The target is a DUF1877 family protein from Ornithobacterium rhinotracheale.

Target sequence: MGMCACYYLLNKEDELLNLSSKGEEELLDYIEENLSESEDLVDIDKMWDALHFVFTGSECGIDLENPLSIAVAGEIELEISDGLVALVSKEKIPQVVKALSEFDMPKALANFSMQKCKEAEIYPNIWDYEEELEEIREELQDAYNELLAFYQKAEEQGKSVLITIY

Starting minibinder: NEEIREALEALRAILRENGTLTFEQIMALIRLYMASERIGDEELIALAREIRDEYMEFFEERNAKRGGKIKRSSDGF

All structures and binding effects here are computed predictions, not measurements, and they may be mistaken.

Q: What does K69R, in the loop after the binder's third helix, do to the starting design?

A: Predicted binding stays about the same. The binder's Lys69 forms a salt bridge with the target's Asp29 and rests against Glu32. Arginine keeps both contacts and adds a bridge to Glu33, while the binder's Arg72 loses touch with the target's Gly2. Either positive side chain seems to suit this acidic patch, and the extra bridge brings no net gain. The starting design remains the incumbent, the best so far.

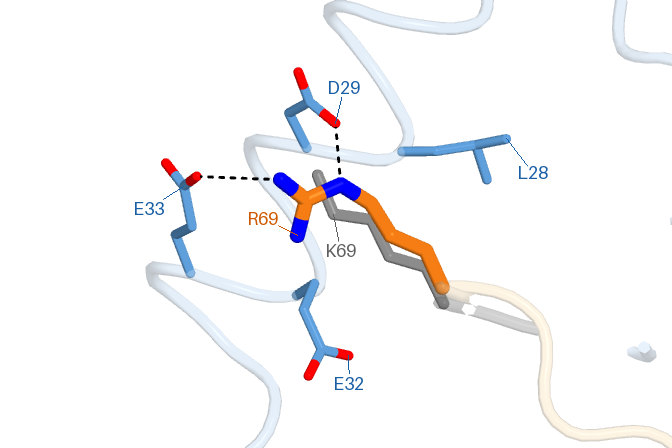
K69R beside the target's Leu28, Asp29, Glu32 and Glu33, with the old side chain gray, the new one orange and target residues blue. Here and below, any dashes link polar atoms that lie close in one sampled model; a bond that most other predictions lack is treated as absent in the text.

Q: How does S73N, further along that loop, fare?

A: This variant is predicted to bind about as well as the incumbent and is not kept. Serine and asparagine make the same backbone-to-backbone hydrogen bond with the target's Gly2, which may be why the side chain makes little difference. The binder's Arg72 again loses its contact with Gly2.

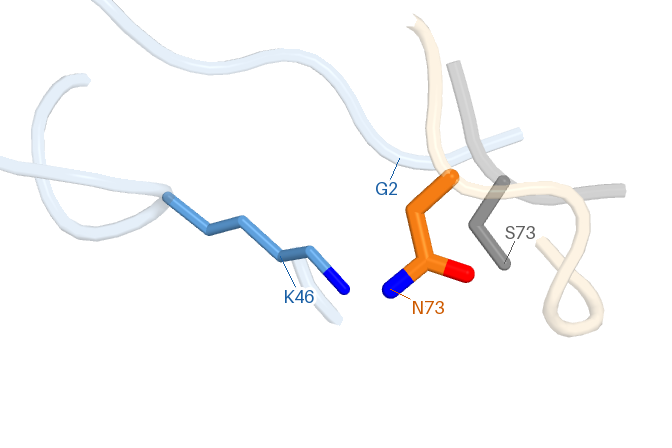
S73N with the target's Gly2 and Lys46.

Q: What happens with F23S/R62N, in the binder's second and third helices?

A: The variant is predicted to bind far worse, and no reliable pose emerges. In the incumbent, Phe23 nestles among the target's Met3, Trp48, Gly83, Leu84 and Ile165, and Arg62 pairs with the target's Asp82. Small, polar serine cannot fill a largely hydrophobic pocket, and neutral asparagine cannot form a salt bridge. Either loss could matter, and the pair does not separate them. Both changes are discarded.

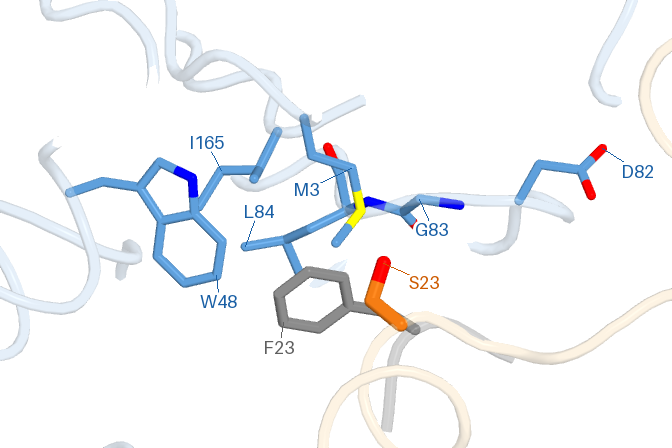
F23S, with the variant laid onto the incumbent's pose near the target's Met3, Trp48, Gly83, Leu84 and Ile165.

Q: What about R31L/F77W, in the second helix and at the binder's C-terminus?

A: Predicted binding is much worse, again without a dependable pose, so the incumbent stands. The binder's Arg31 forms a salt bridge with the target's Asp49, lies against Glu121 and hydrogen bonds to its backbone. Leucine can supply neither polar interaction. The binder's Phe77 rests on the target's Met1, where tryptophan would need more room. Losing the arginine is a plausible cause, but the tryptophan may share the blame.

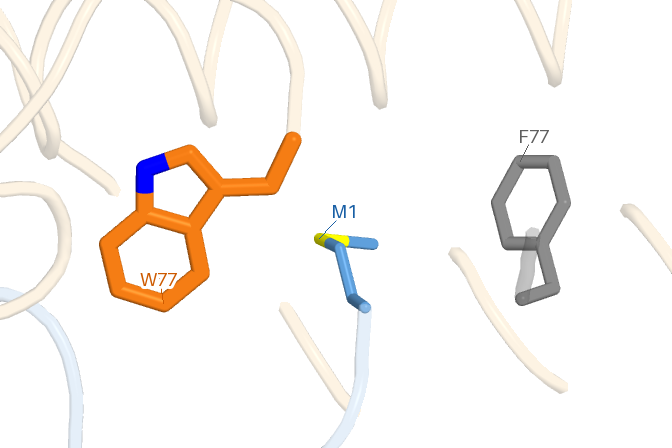
F77W near the target's Met1, with the variant laid onto the incumbent's pose.

Q: What is the effect of D75F, in the binder's C-terminal loop?

A: It is predicted to bind better, and this variant becomes the incumbent. Asp75 has no lasting contact with the target, and Phe75 only grazes the target's Tyr123. Meanwhile the binder's Thr20 loses its contacts with Ser81 and Asp82, and its Ile26 leaves Met1. These contacts do not explain the gain. Removing a negative charge near an acidic target may help, or the loop may settle differently.

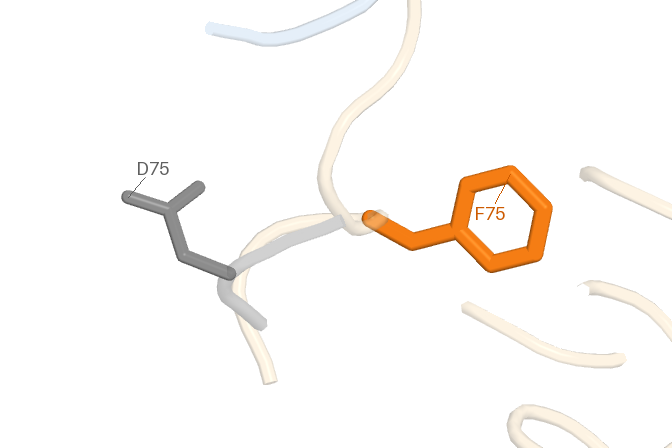
D75F, with the old binder laid onto the new pose and no target residue close enough to draw.

Q: With Phe75 in place, what does K71N do in the same loop?

A: Predicted binding is essentially unchanged, and the incumbent stays. The binder's Lys71 only brushes the target's Met1 and Gly2, and the shorter asparagine makes no consistent contact. The lysine appears to contribute little.

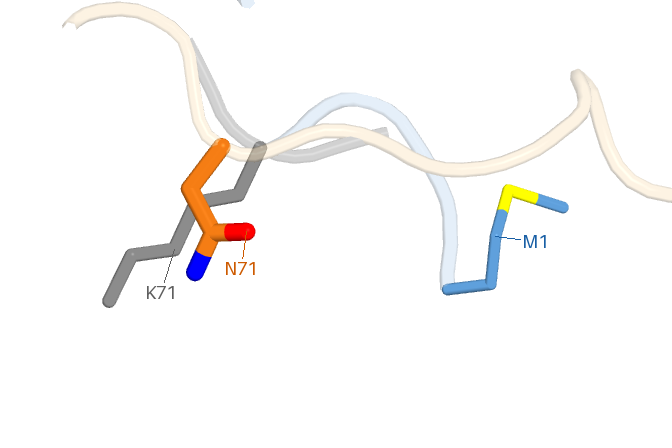
K71N near the target's Met1.

Q: And the two loop changes K71R/S74R?

A: The prediction is again about level, so neither is adopted. Arg71 lightly touches the target's Gly2, Glu32 and Tyr166, while Arg74 gives up the serine's faint contact with Met1 and Gly2. The binder's Ile70 gains packing against the target's Leu28. Added positive charge seems to do little here, perhaps because neither arginine forms a salt bridge.

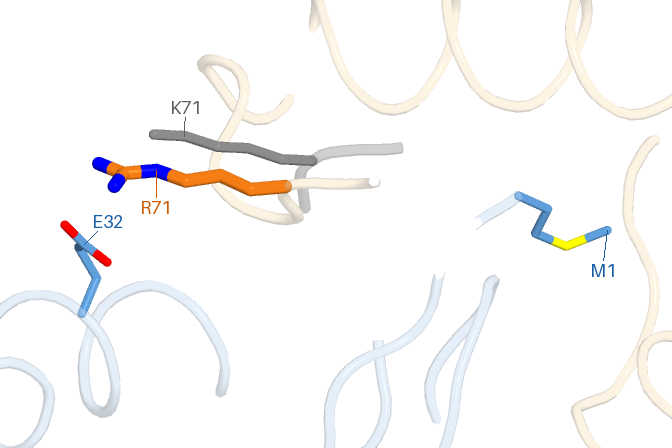
K71R with the target's Met1 and Glu32.

Q: How does S74A compare with the incumbent?

A: It makes no real difference to predicted binding, and serine stays. Alanine loses the glancing contact with the target's Met1 and Gly2, suggesting that this design does not depend on the serine's hydroxyl.

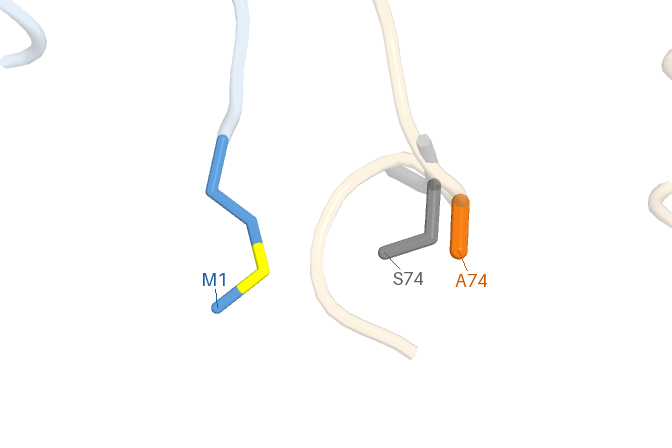
S74A near the target's Met1.

Q: What follows from M27F, in the binder's second helix?

A: The variant is predicted to bind far worse and is dropped. Phenylalanine lies against the target's Trp48 and Tyr123, just as methionine does, and the binder's Met34 loses contact with the target's Ile122. So small a difference in contacts hardly accounts for so large an effect. Possibly flexible methionine molds itself to these aromatic side chains in a way a rigid ring cannot.

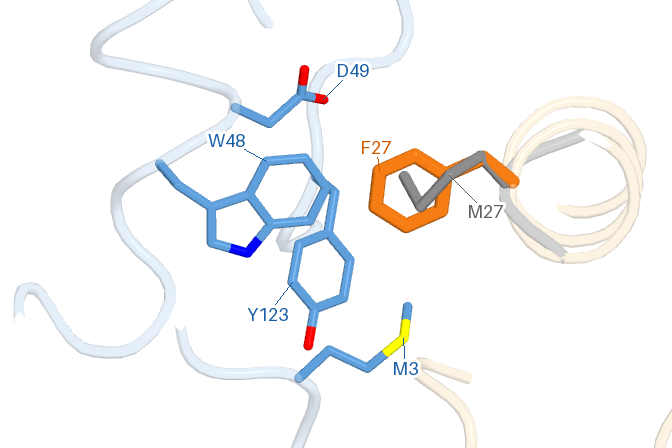
M27F among the target's Met3, Trp48, Asp49 and Tyr123.

Q: What does I26Y do at the neighboring position?

A: Predicted binding improves, and Tyr26 joins Phe75 in the incumbent. Isoleucine touches the target's Met3 and Asp82, whereas tyrosine keeps only Met3. Elsewhere on the binder, Thr20 gains a hydrogen bond to the backbone of Ser81, Arg66 settles against Asp82 and Ile70 against Leu28, while Arg72 lets go of Met3 and the Asp82 backbone. An aromatic ring is a good partner for methionine, but the benefit may also come from these surrounding adjustments.

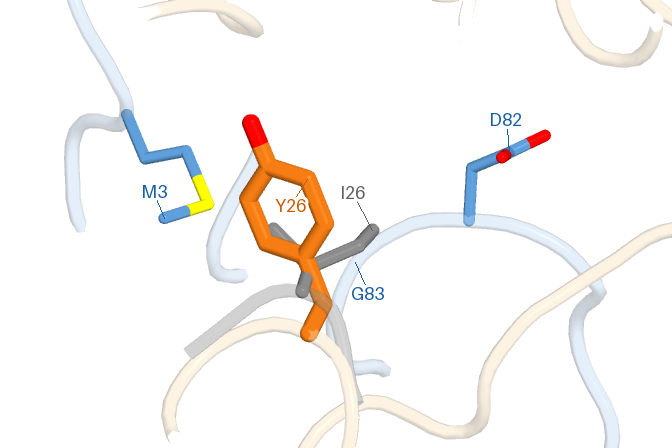
I26Y with the target's Met3, Asp82 and Gly83.

Q: How does Y55R/R66T, with both changes in the third helix, turn out?

A: Binding is predicted to be much worse, and the pair is rejected. In the incumbent, Tyr55 hydrogen bonds to the target's Asp82, and Arg66 forms salt bridges with Glu24 and Asp82 and lies against Glu25. In the variant the binder shifts, with Arg55 bonding to the backbone of Ser81 and Thr66 just skimming Lys22 and Gly23. New contacts form with the target's Gly61, Glu77 and Glu79, but the binder's Tyr26 leaves Met3 and its Met27 leaves Tyr123. Both changes remove a partner of Asp82, which may loosen the original placement.

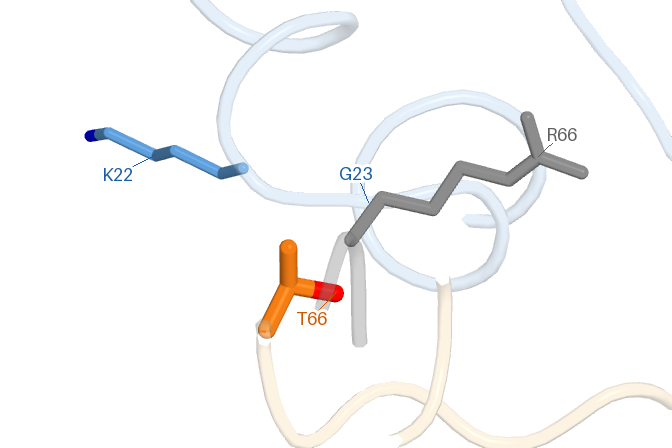
R66T near the target's Lys22 and Gly23, with the old binder laid onto the new pose.

Q: What comes of R66G/I70M, in the third helix and the loop beyond it?

A: This too is predicted to bind far worse, leaving the incumbent in place. Glycine forfeits Arg66's salt bridges and may weaken the helix, and Met70 does not maintain isoleucine's packing against the target's Leu28 and Tyr166. The binder moves, again losing the Tyr26 contact with Met3 and the Met27 contact with Tyr123. Both variants lacking Arg66 fare poorly, which suggests it is an anchor, although it is never changed alone.

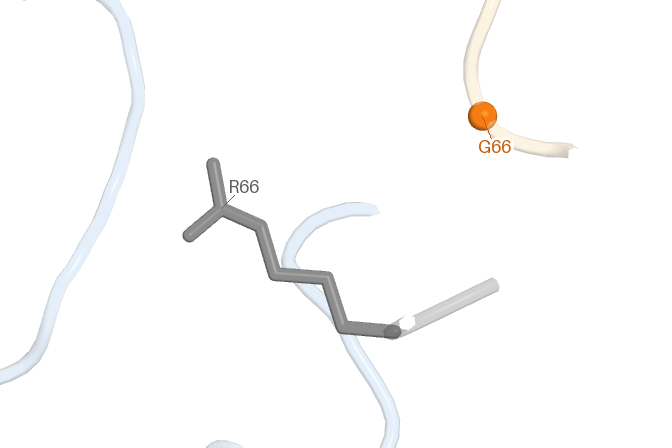
R66G, with the old binder laid onto the new pose and no target residue within drawing range.

Q: What about L21N/F59T, in the loop before the second helix and in the third helix?

A: Predicted binding is worse by a wide margin, and neither change is kept. Asn21 packs against the target's Ser81 and hydrogen bonds to its backbone, where leucine makes only slight contact. Thr59, however, loses phenylalanine's packing against Asp82 and merely brushes Ser81. The pose shifts, and the binder's Tyr55 and Met27 part from Asp82 and Tyr123, respectively. Replacing hydrophobic side chains with smaller or more polar ones may also disturb the binder's own packing, though which change matters more is unclear.

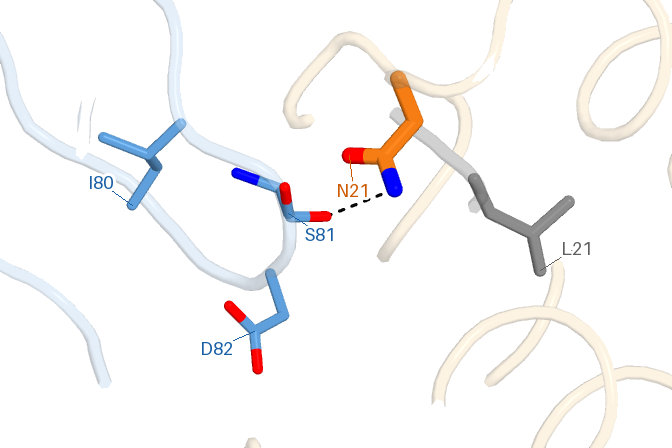
L21N with the target's Ile80, Ser81 and Asp82.

Q: What is the result of R52N/K69Q, in the third helix and the loop after it?

A: The pair is predicted to bind better, and both changes enter the incumbent. Position 52 has no stable target contact just before or after the change. Lys69 forms salt bridges with the target's Asp29 and Glu32, whereas Gln69 hydrogen bonds to Asp29 and retains the packing against Leu28. The binder's Phe23 regains contact with Met3, while its Arg66 stops packing on Asp82 and its Phe75 leaves Asp82 and Gly83. The contacts offer no clear explanation, and neither change can be credited alone, but a positive charge at 69 appears dispensable.

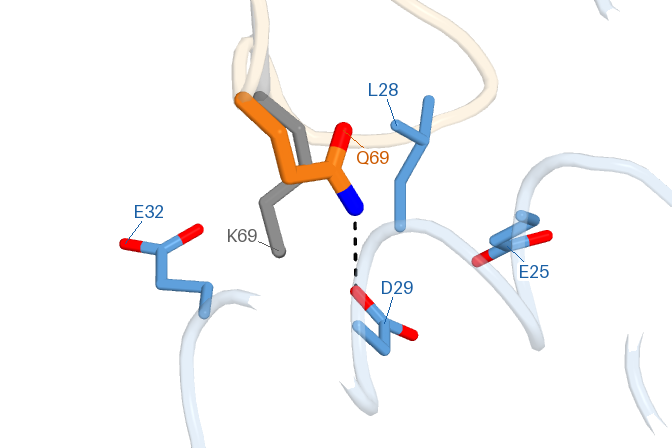
K69Q with the target's Glu25, Leu28, Asp29 and Glu32.

Q: What does F23Y do in the binder's second helix?

A: It is predicted to bind worse, so phenylalanine stays. Tyrosine still meets the target's Trp48, Gly83 and Leu84 but loses Met3 and Ile165, and the binder's Met27 comes away from Tyr123. The added hydroxyl probably fits poorly in this hydrophobic pocket and displaces the ring.

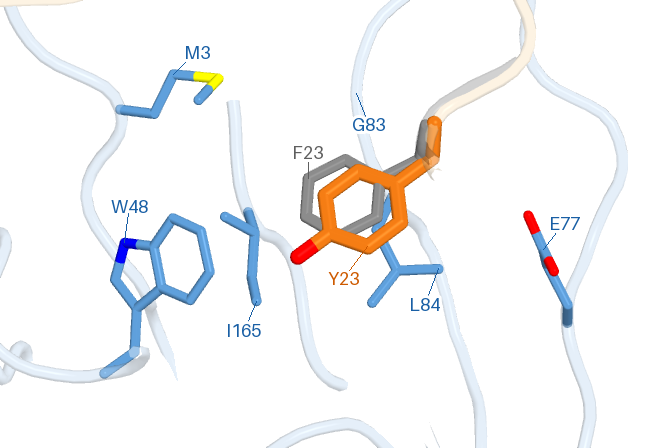
F23Y among the target's Met3, Trp48, Glu77, Gly83, Leu84 and Ile165.

The best design overall carries I26Y/R52N/K69Q/D75F. It is predicted to bind far better than the starting design, and its interface is modelled with confidence.

Final sequence: NEEIREALEALRAILRENGTLTFEQYMALIRLYMASERIGDEELIALAREINDEYMEFFEERNAKRGGQIKRSSFGF

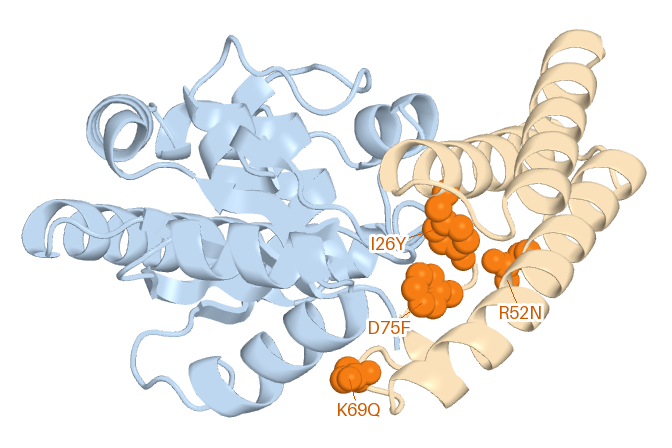
The whole final complex, with the target pale blue, the binder pale orange and the side chains that differ from the start as orange spheres.

The predictions favor a binder with a closely fitted hydrophobic center: phenylalanine at 23 in the pocket around the target's Trp48, Leu84 and Ile165, tyrosine at 26 against Met3, and flexible methionine at 27 against Trp48 and Tyr123. Around this, they favor keeping Arg31 paired with the target's Asp49, Arg66 with Glu24 and Asp82, Tyr55, Phe59 and Arg62 gathered around Asp82, and Ile70 against Leu28 and Tyr166, though the evidence for these comes from paired changes.

The binder's C-terminal loop is more forgiving. Positions 69, 71, 73 and 74 tolerate the substitutions tried, phenylalanine is preferred to aspartate at 75, and neutral Asn52 and Gln69 are favored together. The predictions argue against a hydroxyl on the ring at 23, a rigid ring at 27, stripping Asp82 of its partners, and adding positive charge merely because the target is acidic.